# A helical minibinder against holo-[acyl-carrier-protein] synthase

The target is holo-[acyl-carrier-protein] synthase from Mycoplasmopsis pulmonis: MTLIMIGVDLVKIERLENKSDHFVRKILSLDEYELYQKTKAKAIFLATRWAIKEALFKADNQHFCFKKINITKKDNVYKFDGFAISVSSEKEYVIAFVQKIGVACHRD

The starting design is a minibinder of 70 residues: QSLSESEHRSIALSALKAIKDLAKGSSSSRKRQIYRDATRALKKLASDPDADGQLTSAVREVIKEMLDSQ

Predicted structure:
Amino acid sequence: MTLIMIGVDLVKIERLENKSDHFVRKILSLDEYELYQKTKAKAIFLATRWAIKEALFKADNQHFCFKKINITKKDNVYKFDGFAISVSSEKEYVIAFVQKIGVACHRD
Amino acid sequence: QSLSESEHRSIALSALKAIKDLAKGSSSSRKRQIYRDATRALKKLASDPDADGQLTSAVREVIKEMLDSQ
Repeated sequence: MTLIMIGVDLVKIERLENKSDHFVRKILSLDEYELYQKTKAKAIFLATRWAIKEALFKADNQHFCFKKINITKKDNVYKFDGFAISVSSEKEYVIAFVQKIGVACHRD
Repeated sequence: QSLSESEHRSIALSALKAIKDLAKGSSSSRKRQIYRDATRALKKLASDPDADGQLTSAVREVIKEMLDSQ
């Protein structure tokens, strides 16, 4: 049995335009919400995080509560413990792939 | 609605870039497994009955480009 879990989601950016604060607070962690408030490209920001979190849920169903998921970005790379994340966008779409990395005890 | 050939190709290239980035630094054996697992995930996405037709068509193009690149 293969333990590699890959999730994918493809999101149309316009779907995330003009979302209420209530909706946004359900999707984003507190840290992410703070960044969201500062960005000018709100729909793209939200669409990217939504795509990543949908992909995370597909790869591991324990990640069903999106506001508890805190995605960070370091050196232009999205980070979430236990996963490798790759995001790309083109035209009106964002695609996110996530790969579950094995148990962290002694795995790299 | 109309399905632009250019839009499908652009989305497919974007998806391939994301998969290549995900596989970066892996052995040849690991890369093959990553591509197989990514293809499976894409097929599940393409089979989502709630997905709109343009999204489904774009995902099918990604799968085609994945298979052609193997």

The site lies mostly on the target's strands, where hydrophobic Ile6, Val8, Leu10, Ile95 and Phe97 sit alongside polar Ser86, Ser88 and Glu90. The binder meets it with its first and second helices and a little of its third. All structures and outcomes here are computed, so statements about binding describe predicted interfaces that no experiment has tested. Each step makes a mutation in the baseline, the best design so far, and is judged against it.

## Where the helices meet the strands

Is Ser10→Arg in the binder a gain, a loss or a wash? It is a large predicted loss. In the baseline, this first-helix serine rests against the target's Glu90, whereas the arginine variant cannot be placed reliably. Arginine could in principle pair with glutamate, so the result suggests that fit matters more here than opposite charge.

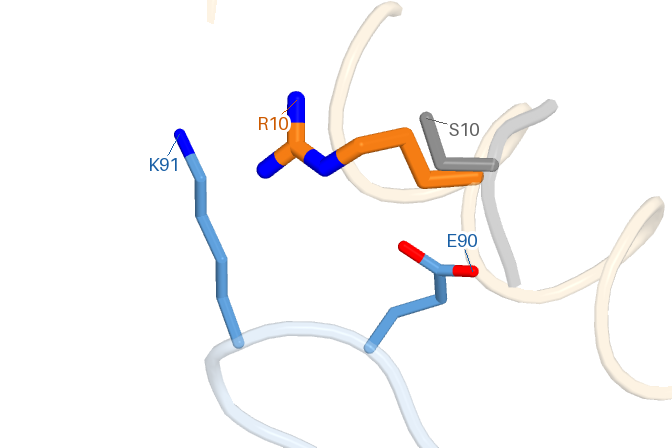
Ser10→Arg is shown near the target's Glu90 and Lys91, with the old side chain gray, the new one orange and target residues blue. In every panel, a dashed line is a polar contact in that particular model; the text goes by what most predictions agree on, which may be fewer bonds.

How does predicted affinity change with Ile34→Gln? It falls steeply. Ile34, on the binder's second helix, touches the target's Ile6 and Gln99, and with glutamine the arrangement of the complex becomes uncertain. A polar amide is probably a poor substitute for hydrocarbon beside Ile6.

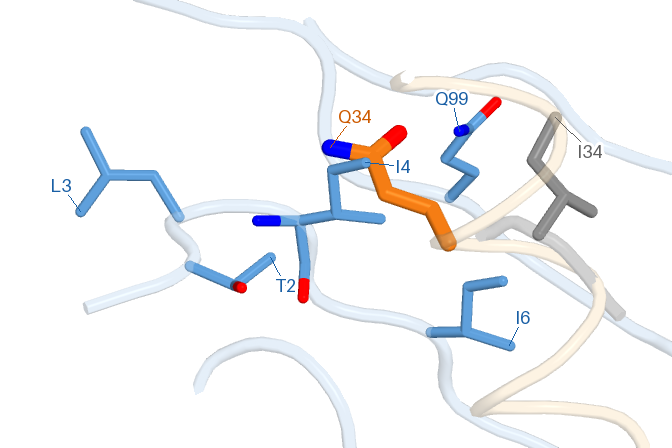
Ile34→Gln is laid onto the baseline's pose near the target's Ile4, Ile6 and Gln99.

Is the Leu45→Ile variant better than the baseline, worse or the same? It is predicted to bind worse. Leu45 reaches from the second helix to the target's Val8 and Asp9, but the variant has no dependable binding position. Since the two side chains are equal in size, isoleucine's branch next to the backbone may be the wrong shape here.

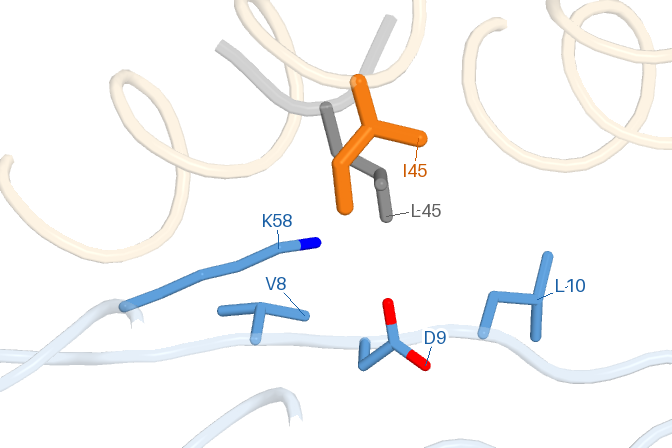
Leu45→Ile appears beside the target's Val8, Asp9, Leu10 and Lys58.

Any binding benefit from Ala38→Arg? None, and it is predicted to be a severe liability. The methyl group of Ala38, on the second helix, lies against the target's Phe97. With arginine, no convincing complex emerges, plausibly because a long, charged side chain cannot fit where the helix runs so close to the ring.

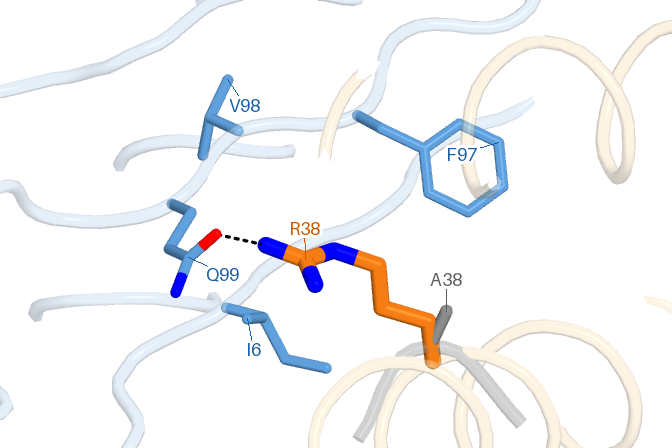
Ala38→Arg is drawn with the target's Ile6, Phe97 and Gln99.

Does the Glu7→Gln variant retain, exceed or fall short of the baseline's predicted binding? It falls far short. Glu7, on the first helix, sits near the target's Glu92, which is also negative. Removing a charge might be expected to ease repulsion, yet the variant's placement becomes unreliable. The contacts do not explain this result.

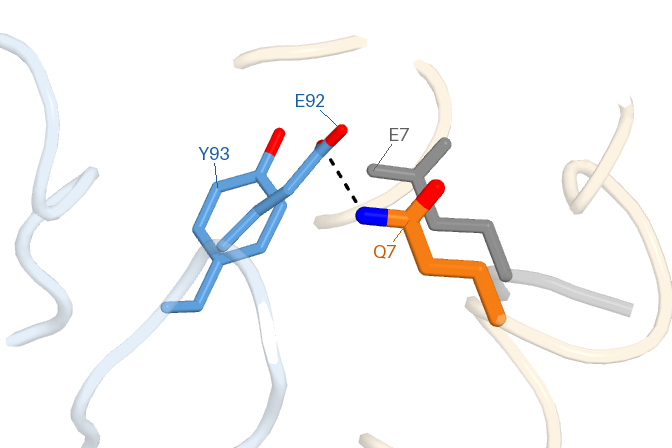
Glu7→Gln is shown near the target's Glu92 and Tyr93.

## The first helix along the target's serines

Does Ser14→Tyr come out as a gain, a loss or a wash? The prediction is a heavy loss. The binder's Ser14 hydrogen bonds to the target's Ser88 and to the backbone of Ser89. With tyrosine, the binder has no well-defined position. Tyrosine keeps a hydroxyl but carries it beyond a large ring, probably too far out to make the same bonds.

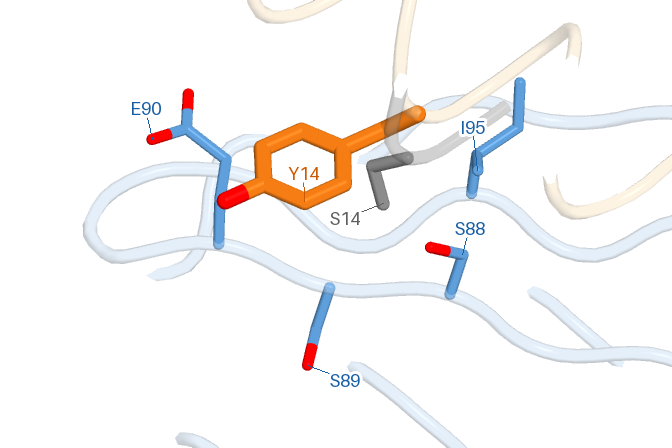
Ser14→Tyr appears with the target's Ser88, Ser89, Glu90 and Ile95.

What happens to predicted affinity with Ala18→Tyr? It drops sharply. The binder's Ala18 nestles against the target's Ser86 and Phe97, and its backbone hydrogen bonds to Ser86. The variant cannot be positioned with confidence, which suggests a snug space suited to a nonpolar methyl group.

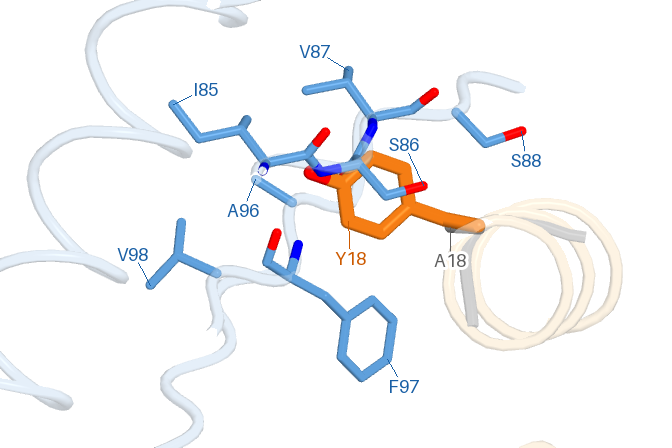
Ala18→Tyr is overlaid on the baseline's pose beside the target's Ser86, Ser88 and Phe97.

Would Leu22→His bind better than the baseline, worse or the same? Much worse, by prediction. The binder's Leu22 lies across the target's Ala84, Ser86 and Gln99, and histidine leaves the binding arrangement in doubt. Although that patch is partly polar, it seems to prefer leucine's hydrophobic bulk to a flat, polar ring.

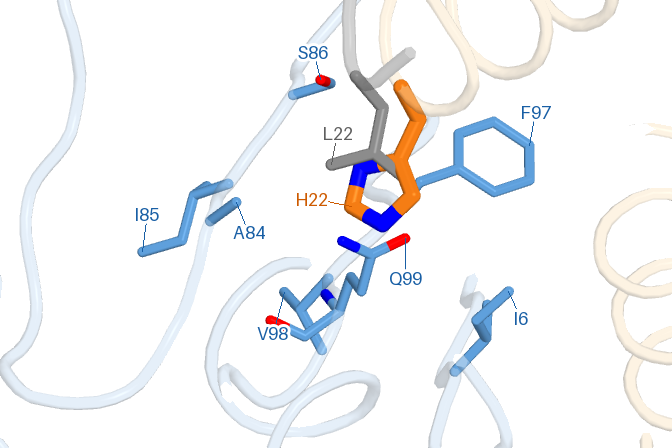
Leu22→His is drawn near the target's Ala84, Ser86, Phe97 and Gln99.

## The Val8 patch and the Glu90 edge

Does Ala41→Ile bring any binding benefit? No, the modelled effect is strongly harmful. Ala41, on the second helix, sits against the target's Ile6 and Val8, while the isoleucine variant finds no trustworthy fit. Extra hydrocarbon matches these neighbours chemically, but its bulk may hold the helix away from the strand.

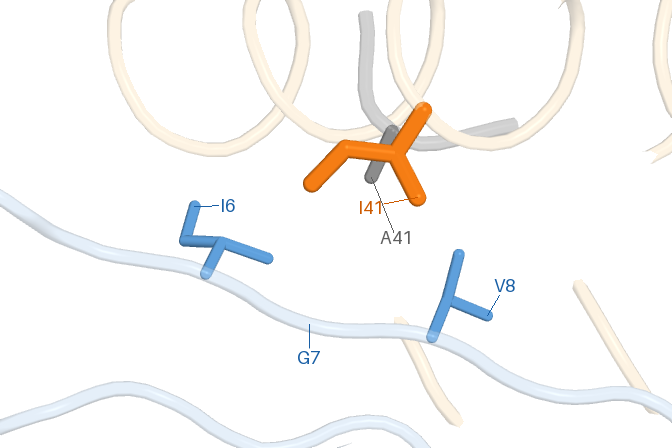
Ala41→Ile is shown beside the target's Ile6, Gly7 and Val8.

With Leu42→Tyr, does predicted binding match the baseline, exceed it or fall short? It falls short by a wide margin. Leu42, on the second helix, contacts the target's Val8 and Phe97, and with tyrosine the complex is no longer credibly modelled. A long, rigid ring with a polar tip probably suits this hydrophobic space less well than a compact aliphatic side chain.

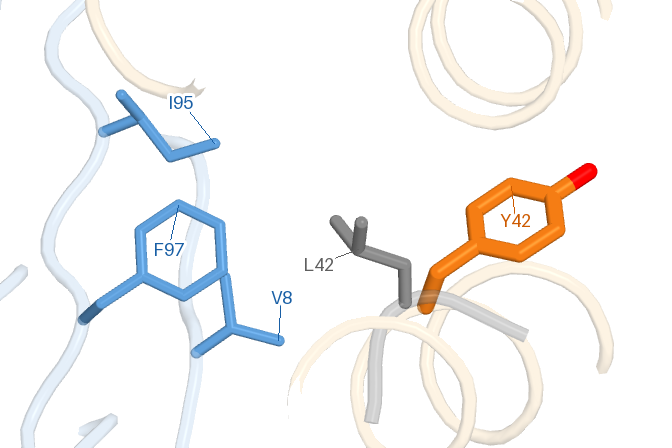
Leu42→Tyr is laid onto the baseline's pose with the target's Val8, Ile95 and Phe97.

Gain, loss or wash for Ser10→Thr? A predicted loss. Threonine touches the target's Glu90 from the first helix, as serine does, but elsewhere the binder's Leu55 loses contact with the target's Tyr93. The added methyl group may shift how the binder sits, at less cost than arginine in the same position.

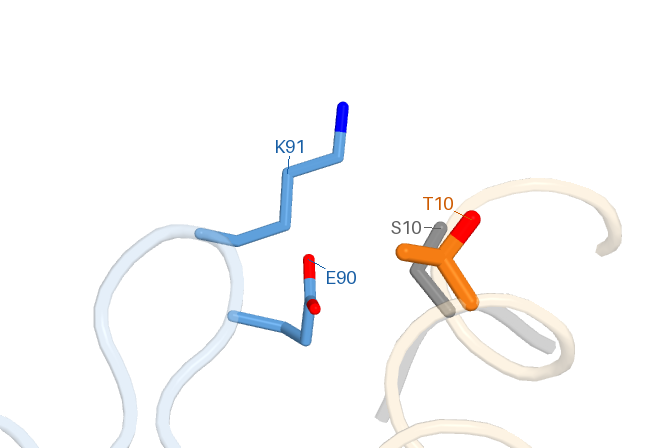
Ser10→Thr appears near the target's Glu90 and Lys91.

Which way does predicted affinity move with Leu42→Ile? It rises greatly, and this variant becomes the baseline. The binder's Ile42 meets the same target residues as leucine, Val8 and Phe97, while the binder's Ser10 stops packing against Glu90. These contacts alone do not explain the gain. Moving the branch toward the backbone may fill the hydrophobic space more neatly, without tyrosine's bulk or polarity.

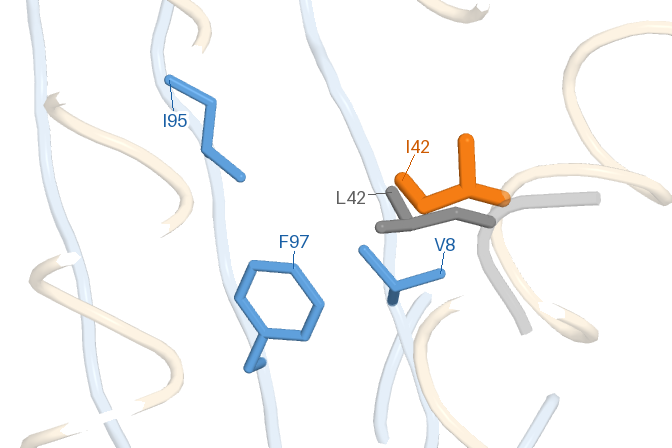
Leu42→Ile is drawn with the target's Val8, Ile95 and Phe97.

## Around Phe97 and out to the rim

Is Leu22→Ser better, worse or the same for binding, compared with the new baseline? It is predicted to be far worse. The first helix gives up the side chain that covers the target's Ala84, Ser86 and Gln99, and its placement becomes uncertain. Taken with histidine, serine suggests that this position needs both reach and hydrophobic character.

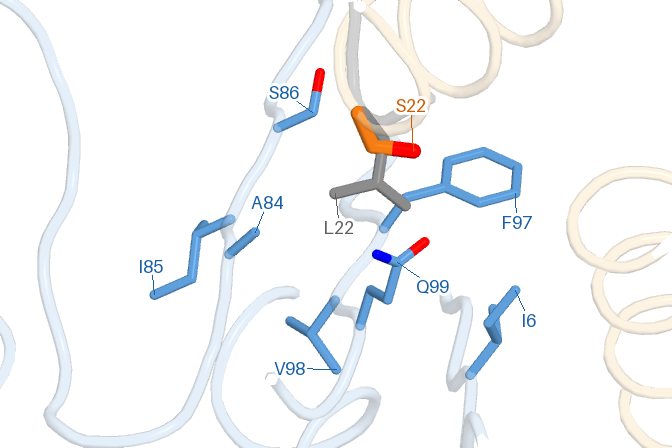
Leu22→Ser is shown near the target's Ala84, Ser86, Phe97 and Gln99.

Is there any binding benefit in Asp37→Ala? Yes, a predicted benefit, and the mutation joins Ile42 in the baseline. In the Ile42 design, Asp37 on the second helix lies against the target's Ile4 and Ile6, and alanine keeps those partners. The likely advantage is that a methyl group suits hydrophobic neighbours better than a carboxylate, which is costly to shield from water.

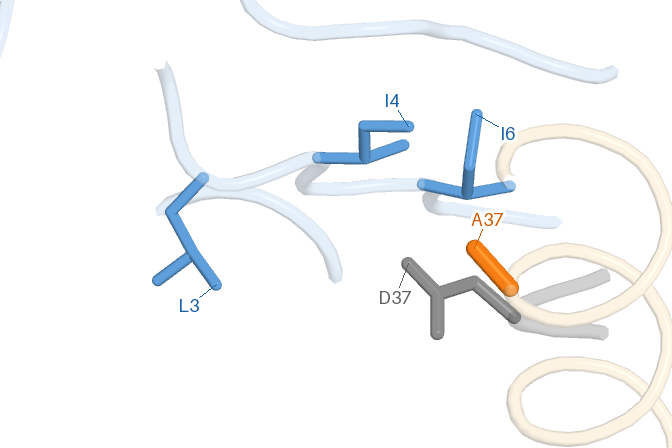
Asp37→Ala appears beside the target's Leu3, Ile4 and Ile6.

Does Leu55→Gly keep, surpass or fall below the baseline's predicted binding? It falls far below. Leu55, on the third helix, leans on the target's Tyr93, and the glycine variant has no clear position on the target. Glycine removes the side chain and tends to destabilize helices, so lost contact and a looser fold could both contribute.

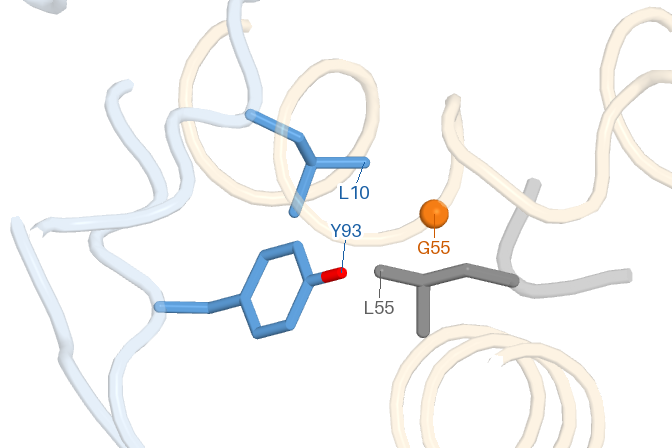
Leu55→Gly is overlaid on the baseline's pose near the target's Leu10 and Tyr93.

Should Ala18→Ser count as a gain, a loss or a wash? It counts as a large predicted loss. In this baseline, the binder's Ala18 touches the target's Phe97 and makes a backbone hydrogen bond to Ser86. Serine is barely larger, yet it yields no reliable complex. Its hydroxyl may be unwelcome against Phe97, and together with the tyrosine step this points to a position that must be both small and nonpolar.

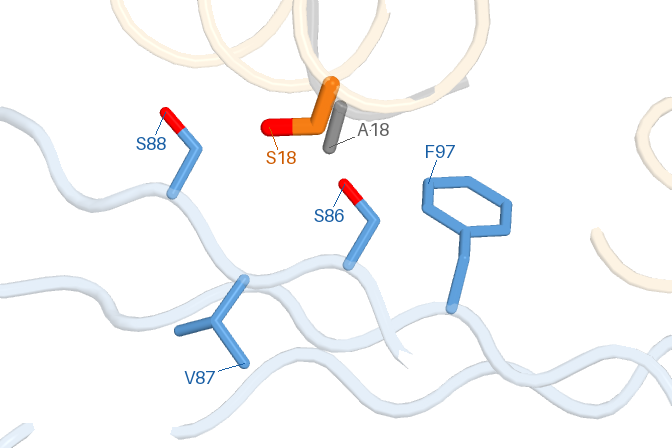
Ala18→Ser is laid onto the baseline's pose beside the target's Ser86, Ser88 and Phe97.

What does Leu45→Phe do to predicted affinity? It lowers it greatly. In this baseline, Leu45 on the second helix contacts the target's Val8 and Leu10, whereas phenylalanine keeps only Leu10. Since isoleucine also fares worse here, the position appears to depend on leucine's particular shape as well as its hydrophobicity.

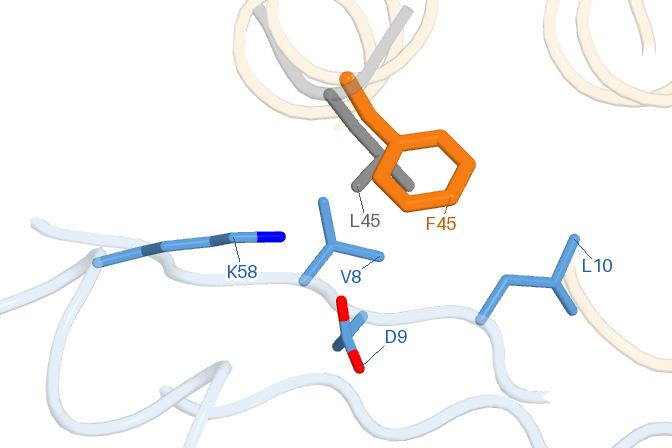
Leu45→Phe is drawn with the target's Val8, Asp9, Leu10 and Lys58.

## The interface as a whole

The best design carries Asp37→Ala/Leu42→Ile, has a confidently modelled interface and is predicted to bind far better than the start. Its sequence is: QSLSESEHRSIALSALKAIKDLAKGSSSSRKRQIYRAATRAIKKLASDPDADGQLTSAVREVIKEMLDSQ

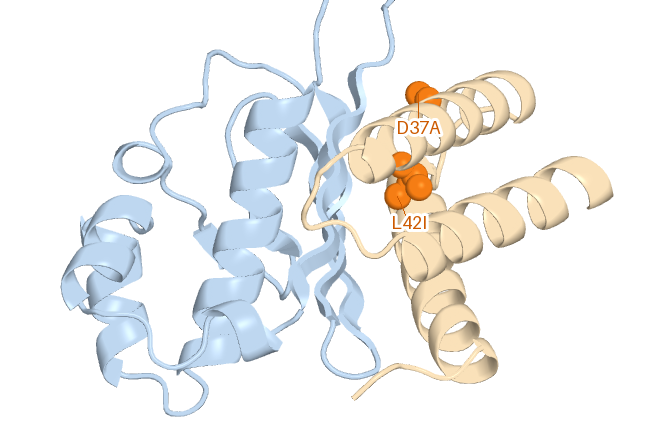
The whole final complex shows the target in pale blue and the binder in pale orange, with the side chains from Asp37→Ala/Leu42→Ile as orange spheres.

What does this target want from a binder? The predictions favor a closely fitted hydrophobic face over its Ile4, Ile6, Val8, Leu10 and Phe97. On the binder, that means alanine at positions 18, 37, 38 and 41, where the helices appear to run close to the target, and larger aliphatic side chains at Ile34, Ile42 and Leu45. Branching needs to be chosen position by position, since isoleucine is preferred to leucine at 42 and the reverse holds at 45. Leucine is also favored at 22, over the target's Ala84, Ser86 and Gln99, and at 55, against its Tyr93.

On the polar side, the predictions favor small side chains that can hydrogen bond. In the final model, the binder's Ser14 bonds to the target's Ser88 and Ser89, and its Ser10 bonds to Glu90. The binder's Glu7 is preferred to glutamine despite the like charge nearby, for reasons that remain unclear.

The predictions argue against enlarging the binder's small residues at 10, 14, 18, 38 and 41, placing aromatic rings at 42 or 45, stripping the side chain from 55, and putting polar or charged groups on the hydrophobic face. They reward a closer match of shape and polarity, with no added bulk.